# Tuning a Minibinder for a MarR-Family Regulator

Our target was a MarR-family DNA-binding transcriptional regulator from Amycolatopsis.

Target sequence: MSSERTELVEEVLLRSRELSTETVMFHTAISETRGLSAVESKVLDYLARFGAQTPKDLARLSGLAPASVTAMIDRLERKGIVNREPHPDDRRKILIALDLQSIASAVHLWDHLVKGMYELCDRYTDDELRTVIGFVRAATALTHESTVKLTGPTNE

Starting binder: DKKEQLKANFKAMYNFYKDLHEEWVDEVLENADDDDDDAYEEVKEATEKFDKNWERLFEELEEELQ

In silico complex, binder last:
């Protein structure tokens, strides 16, 4: 009893970690296919998460000197990935915003994964999918909690 | 059909960035005391900007698909 159940639990742990690795690898491959550096990818993720930002905000995020931030923004703008927009509160200030064409040009890179996931899920009943969703949500929360215990405030 | 695939792909990209935004929200709130009004206001403002940014992108996509 404990041996067979132990093997199932160990397999769940192994397969969950493999899936997490492949998910990270896929998103990395998207960025590499688009010709983005690690810093550029971080900036794009920030713009996608928080909306338009000033160059000062991007300098704070990236740790780059102001001239390096300007060069990066120029490069991203030439690639059609971001736009410079007037600040709504002060027309002399500039906001950097994510451009729809950058997203539209990248969206096809998701074709195989998205179509494949829909086809994969079609093999399961609604109740089976609810069980998978329940496990994944709980495992995600547990993993996050475990991470916080390692990287949060020391001995607090 | 191509339009439906494009919408599904766009939703997948949105969900990826939504997860990253929510991870940030969780991190900020876990490091904040319950009475840290600045942290809660920062989260509220950032989430409103996130929502408006993606609403704009969805509207632009819908217009291009017509």
């Amino acid at each position: 009893m404990s041996s067979e159940r132990t093997e199932l639990v160990e397999e769940v742990l192994l397969r969950s970690r493999e899936l997490s690795t492949e998910t990270v690898m896929f998103h990395t491959a998207i960025s590499e296919t688009r010709g983005l550096s690690a810093v550029e990818s971080k900036v794009l993720d920030y713009l996608a998460r928080f909306g338009a930002q000033t160059p000062k905000d991007l300098a704070r995020l990236s740790g780059l000197a102001p001239a390096s931030v300007t060069a990066m923004i120029d490069r991203l703008e030439r690639k059609g990935i971001v736009n410079r927009e007037p600040h709504p509160d002060d027309r002399r200030k500039i906001l950097i915003a994510l451009d729809l064409q950058s997203i539209a040009s990248a969206v096809h890179l998701w074709d195989h994964l998205v179509k494949g996931m829909y086809e994969l899920c079609d093999r399961y009943t609604d109740d089976e999918l609810r069980t998978v969703i329940g496990f994944v949500r709980a495992a995600t929360a547990l993993t996050h909690e475990s991470t916080v215990k390692l990287t949060g405030p020391t001995n607090e | 059909d191509k339009k439906e695939q494009l919408k599904a792909n766009f939703k997948a990209m949105y969900n990826f960035y939504k997860d990253l935004h929510e991870e940030w929200v969780d991190e900020v709130l876990e490091n904040a005391d319950d009475d840290d009004d600045d942290a809660y206001e920062e989260v509220k403002e950032a989430t409103e900007k996130f929502d408006k940014n993606w609403e704009r992108l969805f509207e632009e996509l819908e217009e291009e698909l017509q």

Every structure and binding effect that follows was predicted by computer, and none was measured in a laboratory.

## 1. L57V

We began on the binder's second helix, where Leu57 lay against target Leu100 and Ile103. With L57V, the binder was predicted to hold the target about as tightly as the starting design, which remained the template, our best design so far.

Valine kept only Ile103, while contacts elsewhere came and went. Leucine's extra reach seemed dispensable.

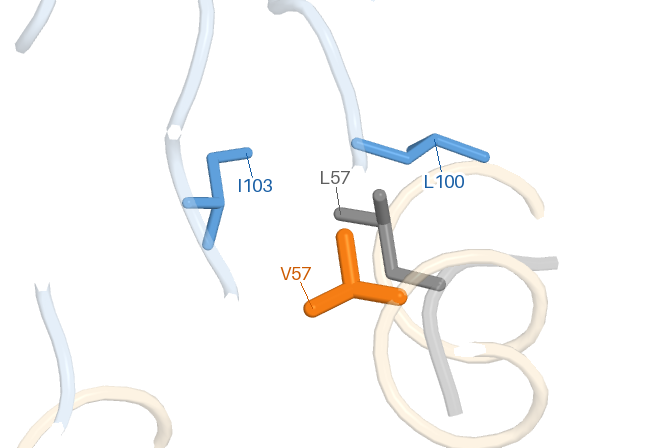
L57V beside target Leu100 and Ile103, with the old side chain gray, the new one orange and target residues blue. In every panel, a dashed line is a polar contact in that particular model; only those that persist from model to model count as bonds in the text.

## 2. F50W/N53V

This step changed binder Phe50, which touched target Ala48 and Arg49, and binder Asn53, which touched target Gly51. The variant's modelled engagement with the target faded, and we kept the template.

No reliable pose emerged. Tryptophan may have been too bulky, or valine a poor fit for the helix, but we could not separate the two.

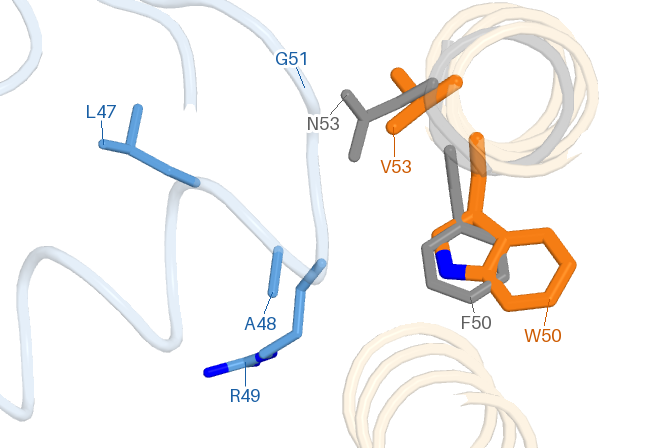
F50W/N53V laid onto the earlier design's pose, with target Leu47, Ala48, Arg49 and Gly51.

## 3. F16S/L20I

On the binder's first helix, Phe16 met target His27 and Trp110, and Leu20 met target Arg49. With F16S/L20I, predicted affinity decreased, so neither replacement stayed.

This variant could not be placed with confidence either. Losing an aromatic partner for Trp110 was a plausible cause, though isoleucine could have contributed.

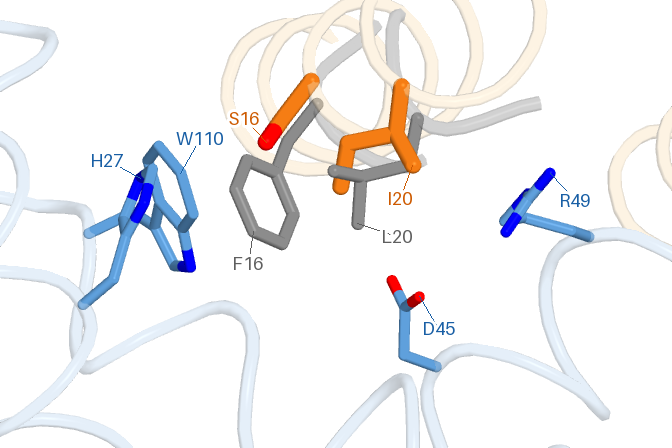
F16S/L20I with target His27, Asp45, Arg49 and Trp110.

## 4. E64M

Near the binder's C-terminus, Glu64 rested on target Leu100. We tried E64M, and binding held steady, per the model, leaving the template unchanged.

Methionine only grazed Leu100, although binder Phe10 now reached that residue. The helix end was perhaps too peripheral for a hydrophobic side chain to help.

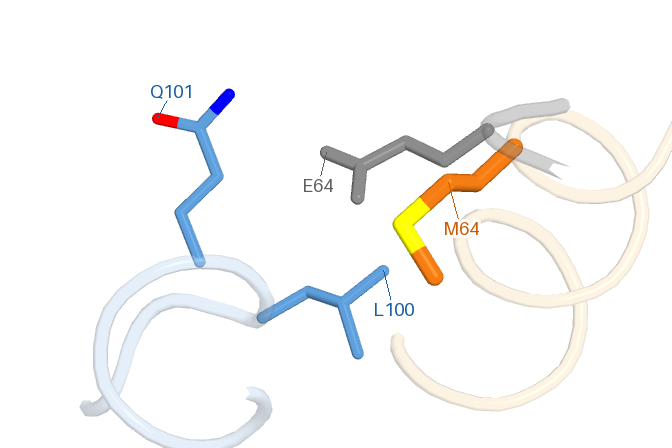
E64M with target Leu100 and Gln101.

## 5. F16S/E64M

Next came two familiar replacements, at binder Phe16, beside target His27 and Trp110, and binder Glu64, beside target Leu100. This binder was predicted to bind more loosely and was set aside.

There was no trustworthy pose to inspect. But recall that E64M alone had been neutral: suspicion fell on serine, probably too small and polar to stand in for a ring.

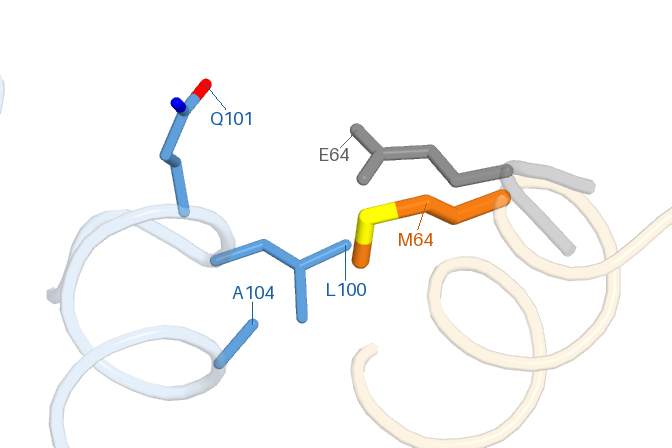
The E64M replacement with target Leu100, Gln101 and Ala104.

## 6. F10R

Binder Phe10 leaned on target Ile103, and this step made it arginine. The variant's computed engagement faded, so phenylalanine stayed.

The pose was too uncertain to give contacts. A likely difficulty was bringing a charge, which prefers water, onto a hydrophobic patch.

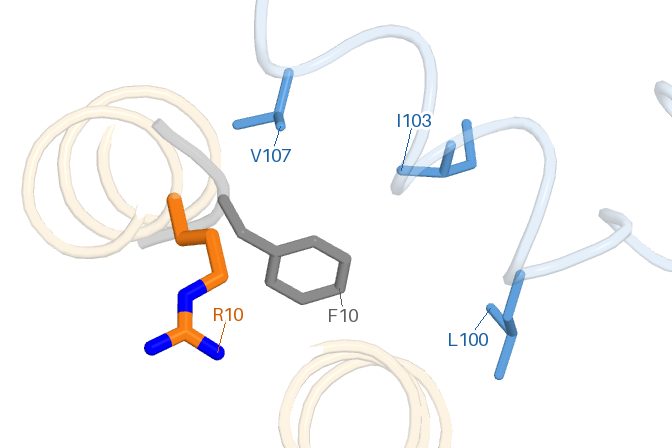
F10R with target Leu100, Ile103 and Val107.

## 7. A8R

Binder Ala8, only brushing target Val114 and Tyr118, also became arginine. The A8R variant's predicted affinity increased, and it became the template.

Arg8 settled against Tyr118. Its length presumably bridged a gap that alanine could not, and arginine's flat, charged tip generally suits an aromatic neighbor.

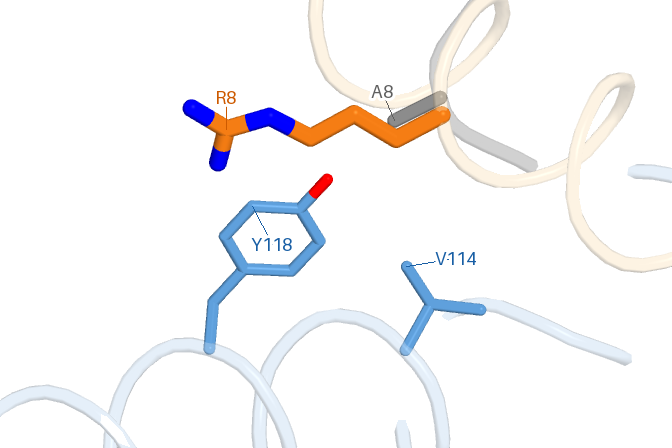
A8R with target Val114 and Tyr118.

## 8. F16Y

In this template, binder Phe16 contacted target His27. We tried F16Y; modelled binding stayed about level, and we left the template alone.

Tyrosine touched both His27 and target Trp110, while binder Glu64 lost target Leu100. Apparently the site tolerated a hydroxyl when the ring remained.

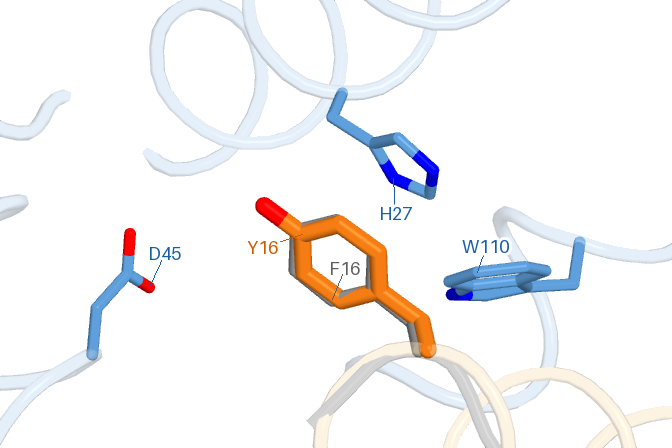
F16Y with target His27, Asp45 and Trp110.

## 9. L20A/E60P

Here the replacements fell on binder Leu20, against target Arg49, and binder Glu60, against target Leu100. The pair loosened predicted binding and was dropped.

Both new residues kept those partners, and binder Arg56 gained a salt bridge to target Glu85. However, binder Leu6 and Phe50 lost target Val107 and Ala48, respectively. Proline may have disturbed the second helix, or alanine buried less surface; neither was tested alone.

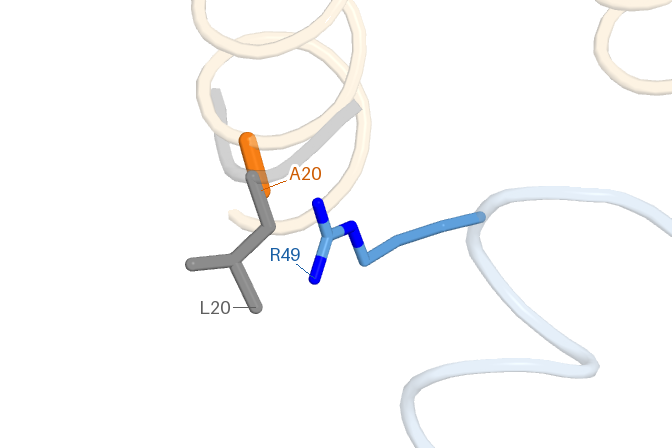
The L20A replacement with target Arg49.

## 10. M13I

Binder Met13 sat among target Ile103, Ala106, Val107 and Trp110. With M13I, predicted engagement intensified, and isoleucine joined Arg8 in the template.

Ile13 kept all those partners except Ala106. Binder Phe10 gained target Leu100, while binder Phe50 and Leu57 lost target Ala48 and Ile103, respectively. The contacts alone did not explain the gain; perhaps a compact, less flexible side chain cost less to hold in place.

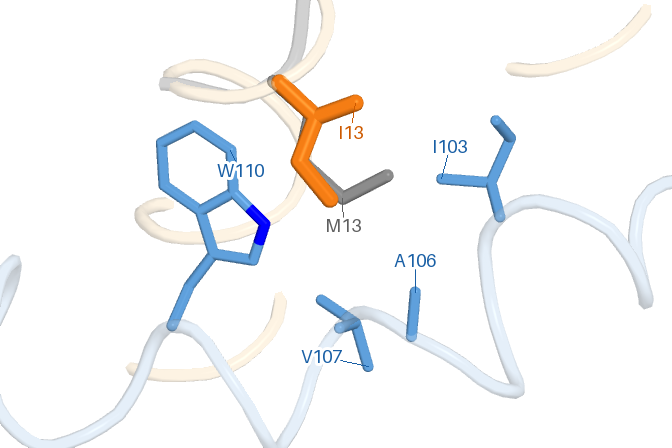
M13I with target Ile103, Ala106, Val107 and Trp110.

## 11. F16Y/K49G

This step changed binder Phe16, touching target His27, and binder Lys49, skimming target Phe50, Gly51 and Ala52. The variant's computed affinity increased, and both replacements entered the template.

Tyr16 added target Trp110, Gly49 only brushed target Phe50 and Gly51, and binder Leu20 lost a backbone hydrogen bond to target Arg49. F16Y had been neutral earlier, so removing lysine may have mattered. But the template had since acquired Ile13, leaving the credit unresolved.

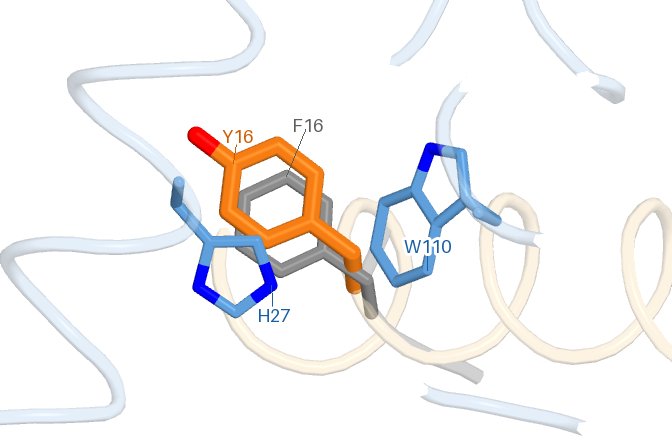
The F16Y replacement with target His27 and Trp110.

## 12. E27D

Binder Glu27, on the first helix, had no lasting contact with the target. We tried E27D; binding held steady in the model, and the template stood.

Aspartate found no partner either, though binder Ala46 picked up target Phe50. Keeping the same charge away from the contact surface probably changed little.

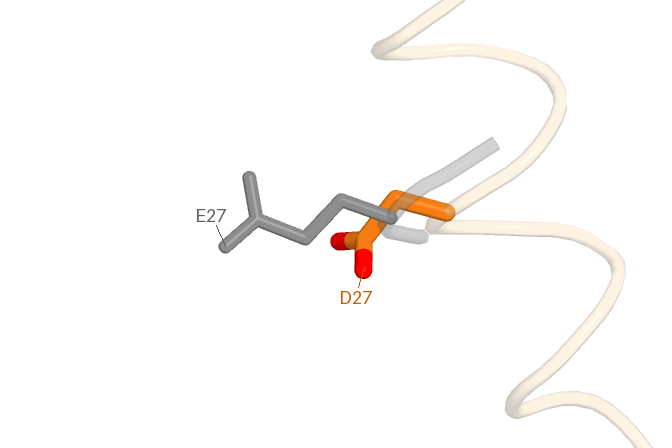
E27D, with no target residue near enough to draw.

## 13. F10I

We returned to binder Phe10, now spanning target Leu100 and Ile103. With isoleucine there, the binder was expected to hold the target more loosely, so we kept the template.

Ile10 merely grazed target Ile103 and Val107, and new contacts from binder Leu6 and Ala46 did not compensate. Being hydrophobic was apparently insufficient without the ring's reach.

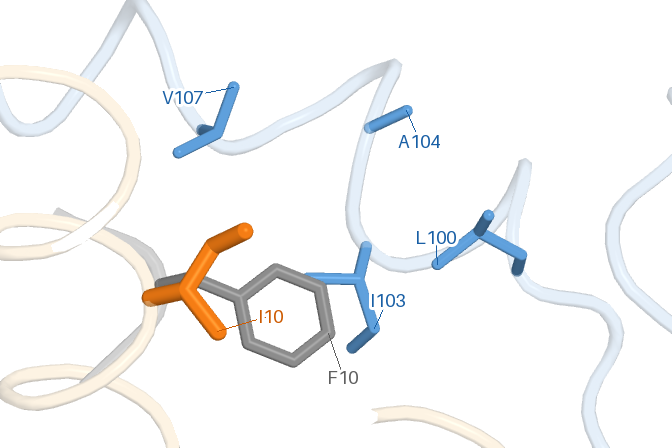
F10I with target Leu100, Ile103, Ala104 and Val107.

## 14. H21F

Binder His21 hydrogen-bonded to the backbone of target Arg49 and lay against target Phe50. The H21F variant's predicted engagement weakened, and histidine stayed.

Phenylalanine touched both residues, and binder Leu6 and Glu60 gained contacts, but the hydrogen bond was gone. That suggested the target's backbone needed a polar partner more than extra packing.

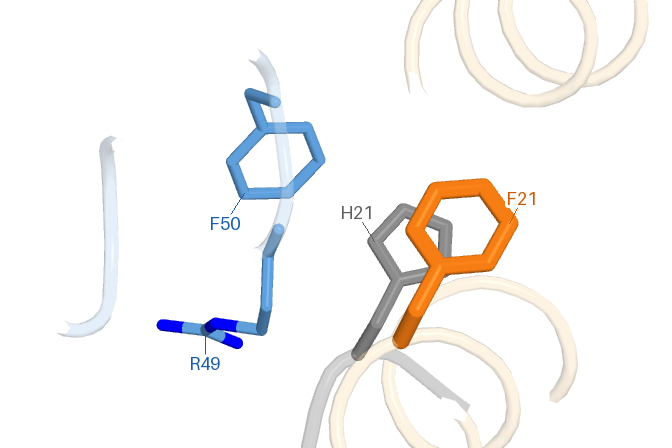
H21F with target Arg49 and Phe50.

## 15. A12G

Binder Ala12 pressed its methyl group against target Trp110. The A12G variant's modelled affinity decreased, and it went no further.

Glycine made no stable contact. Binder Asn9 also lost Trp110, and binder Asp26 and Glu30 lost target His144, despite gains at binder Leu6 and Glu60. The methyl probably both filled space and steadied the helix.

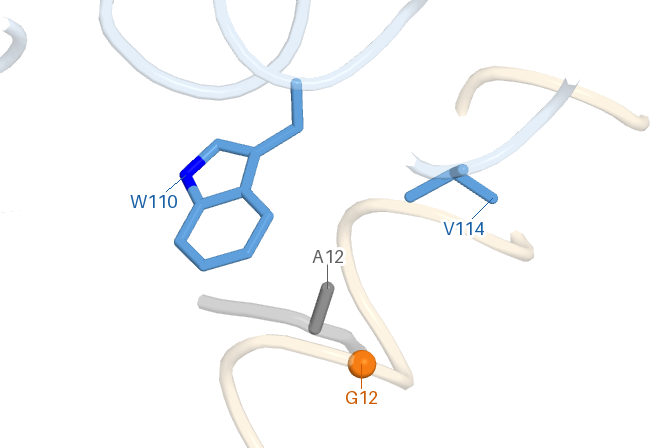
A12G with target Trp110 and Val114.

## 16. F10M

Binder Phe10 still bridged target Leu100 and Ile103. We tried F10M; binding dropped, per the model, and the template was retained.

Methionine kept Ile103 but missed Leu100, while binder Leu6 gained target Val107. With arginine and isoleucine also disfavored, the position seemed to want a broad aromatic surface.

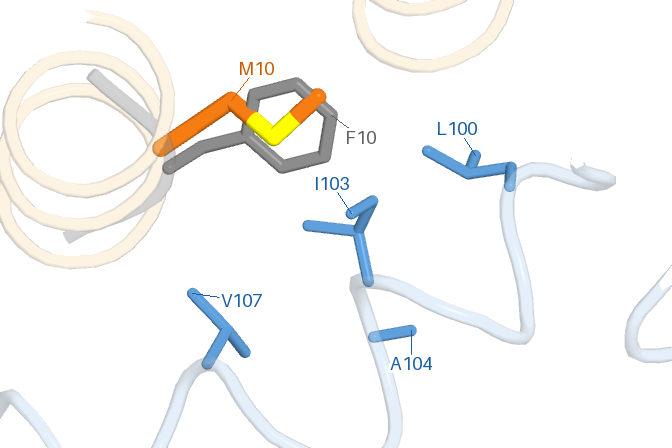
F10M with target Leu100, Ile103, Ala104 and Val107.

## 17. I13F

Binder Ile13, nestled among target Ile103, Val107 and Trp110, became phenylalanine. This binder was predicted to bind far more loosely, so isoleucine stayed.

Phe13 touched the same residues; binder Asp26 lost target His144, and binder Glu60 gained target Leu100. Those shifts hardly explained so large a drop. The rigid ring may have crowded a site that accepted methionine and preferred isoleucine.

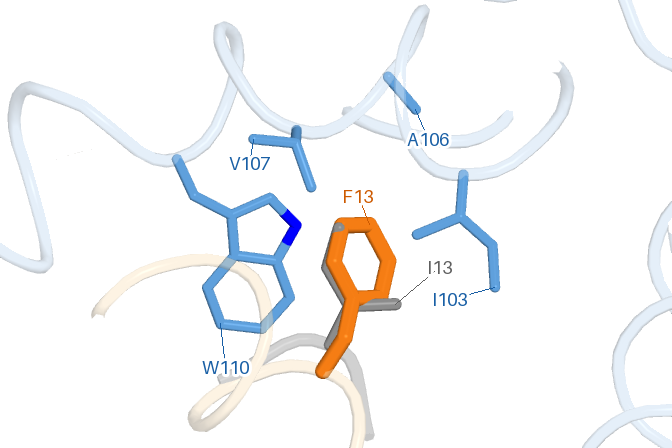
I13F with target Ile103, Ala106, Val107 and Trp110.

## What this target wanted

The best design carried A8R/M13I/F16Y/K49G. It was predicted to bind far better than the start, with a confidently modelled interface.

Final binder: DKKEQLKRNFKAIYNYYKDLHEEWVDEVLENADDDDDDAYEEVKEATEGFDKNWERLFEELEEELQ

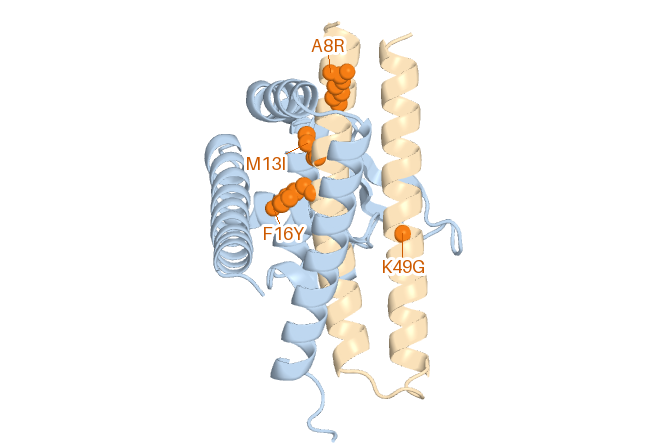
The final complex, with the target pale blue, the binder pale orange and side chains changed from the start as orange spheres.

So what did the predictions favor? Against the target's hydrophobic stretch of Leu100, Ile103, Val107 and Trp110, they favored a binder helix with closely matched shapes: phenylalanine at 10, alanine at 12, compact isoleucine at 13 and an aromatic ring at 16. At the edge, they favored arginine at 8, reaching target Tyr118. Glycine at binder position 49 was supported only in company with Tyr16.

They also favored binder His21, with its hydrogen bond to the target's backbone. Binder Asn9, Tyr17 and Trp54 made modelled hydrogen bonds to target Asp111, Asp45 and the Ala48 backbone, respectively, though no step tested them. Binder positions 27, 57 and 64 tolerated the replacements tried singly.

The predictions argued against removing the binder's ring at 10 and probably at 16, putting glycine at 12, giving up the hydrogen bond at 21 and, most strongly, placing a bulky ring at 13.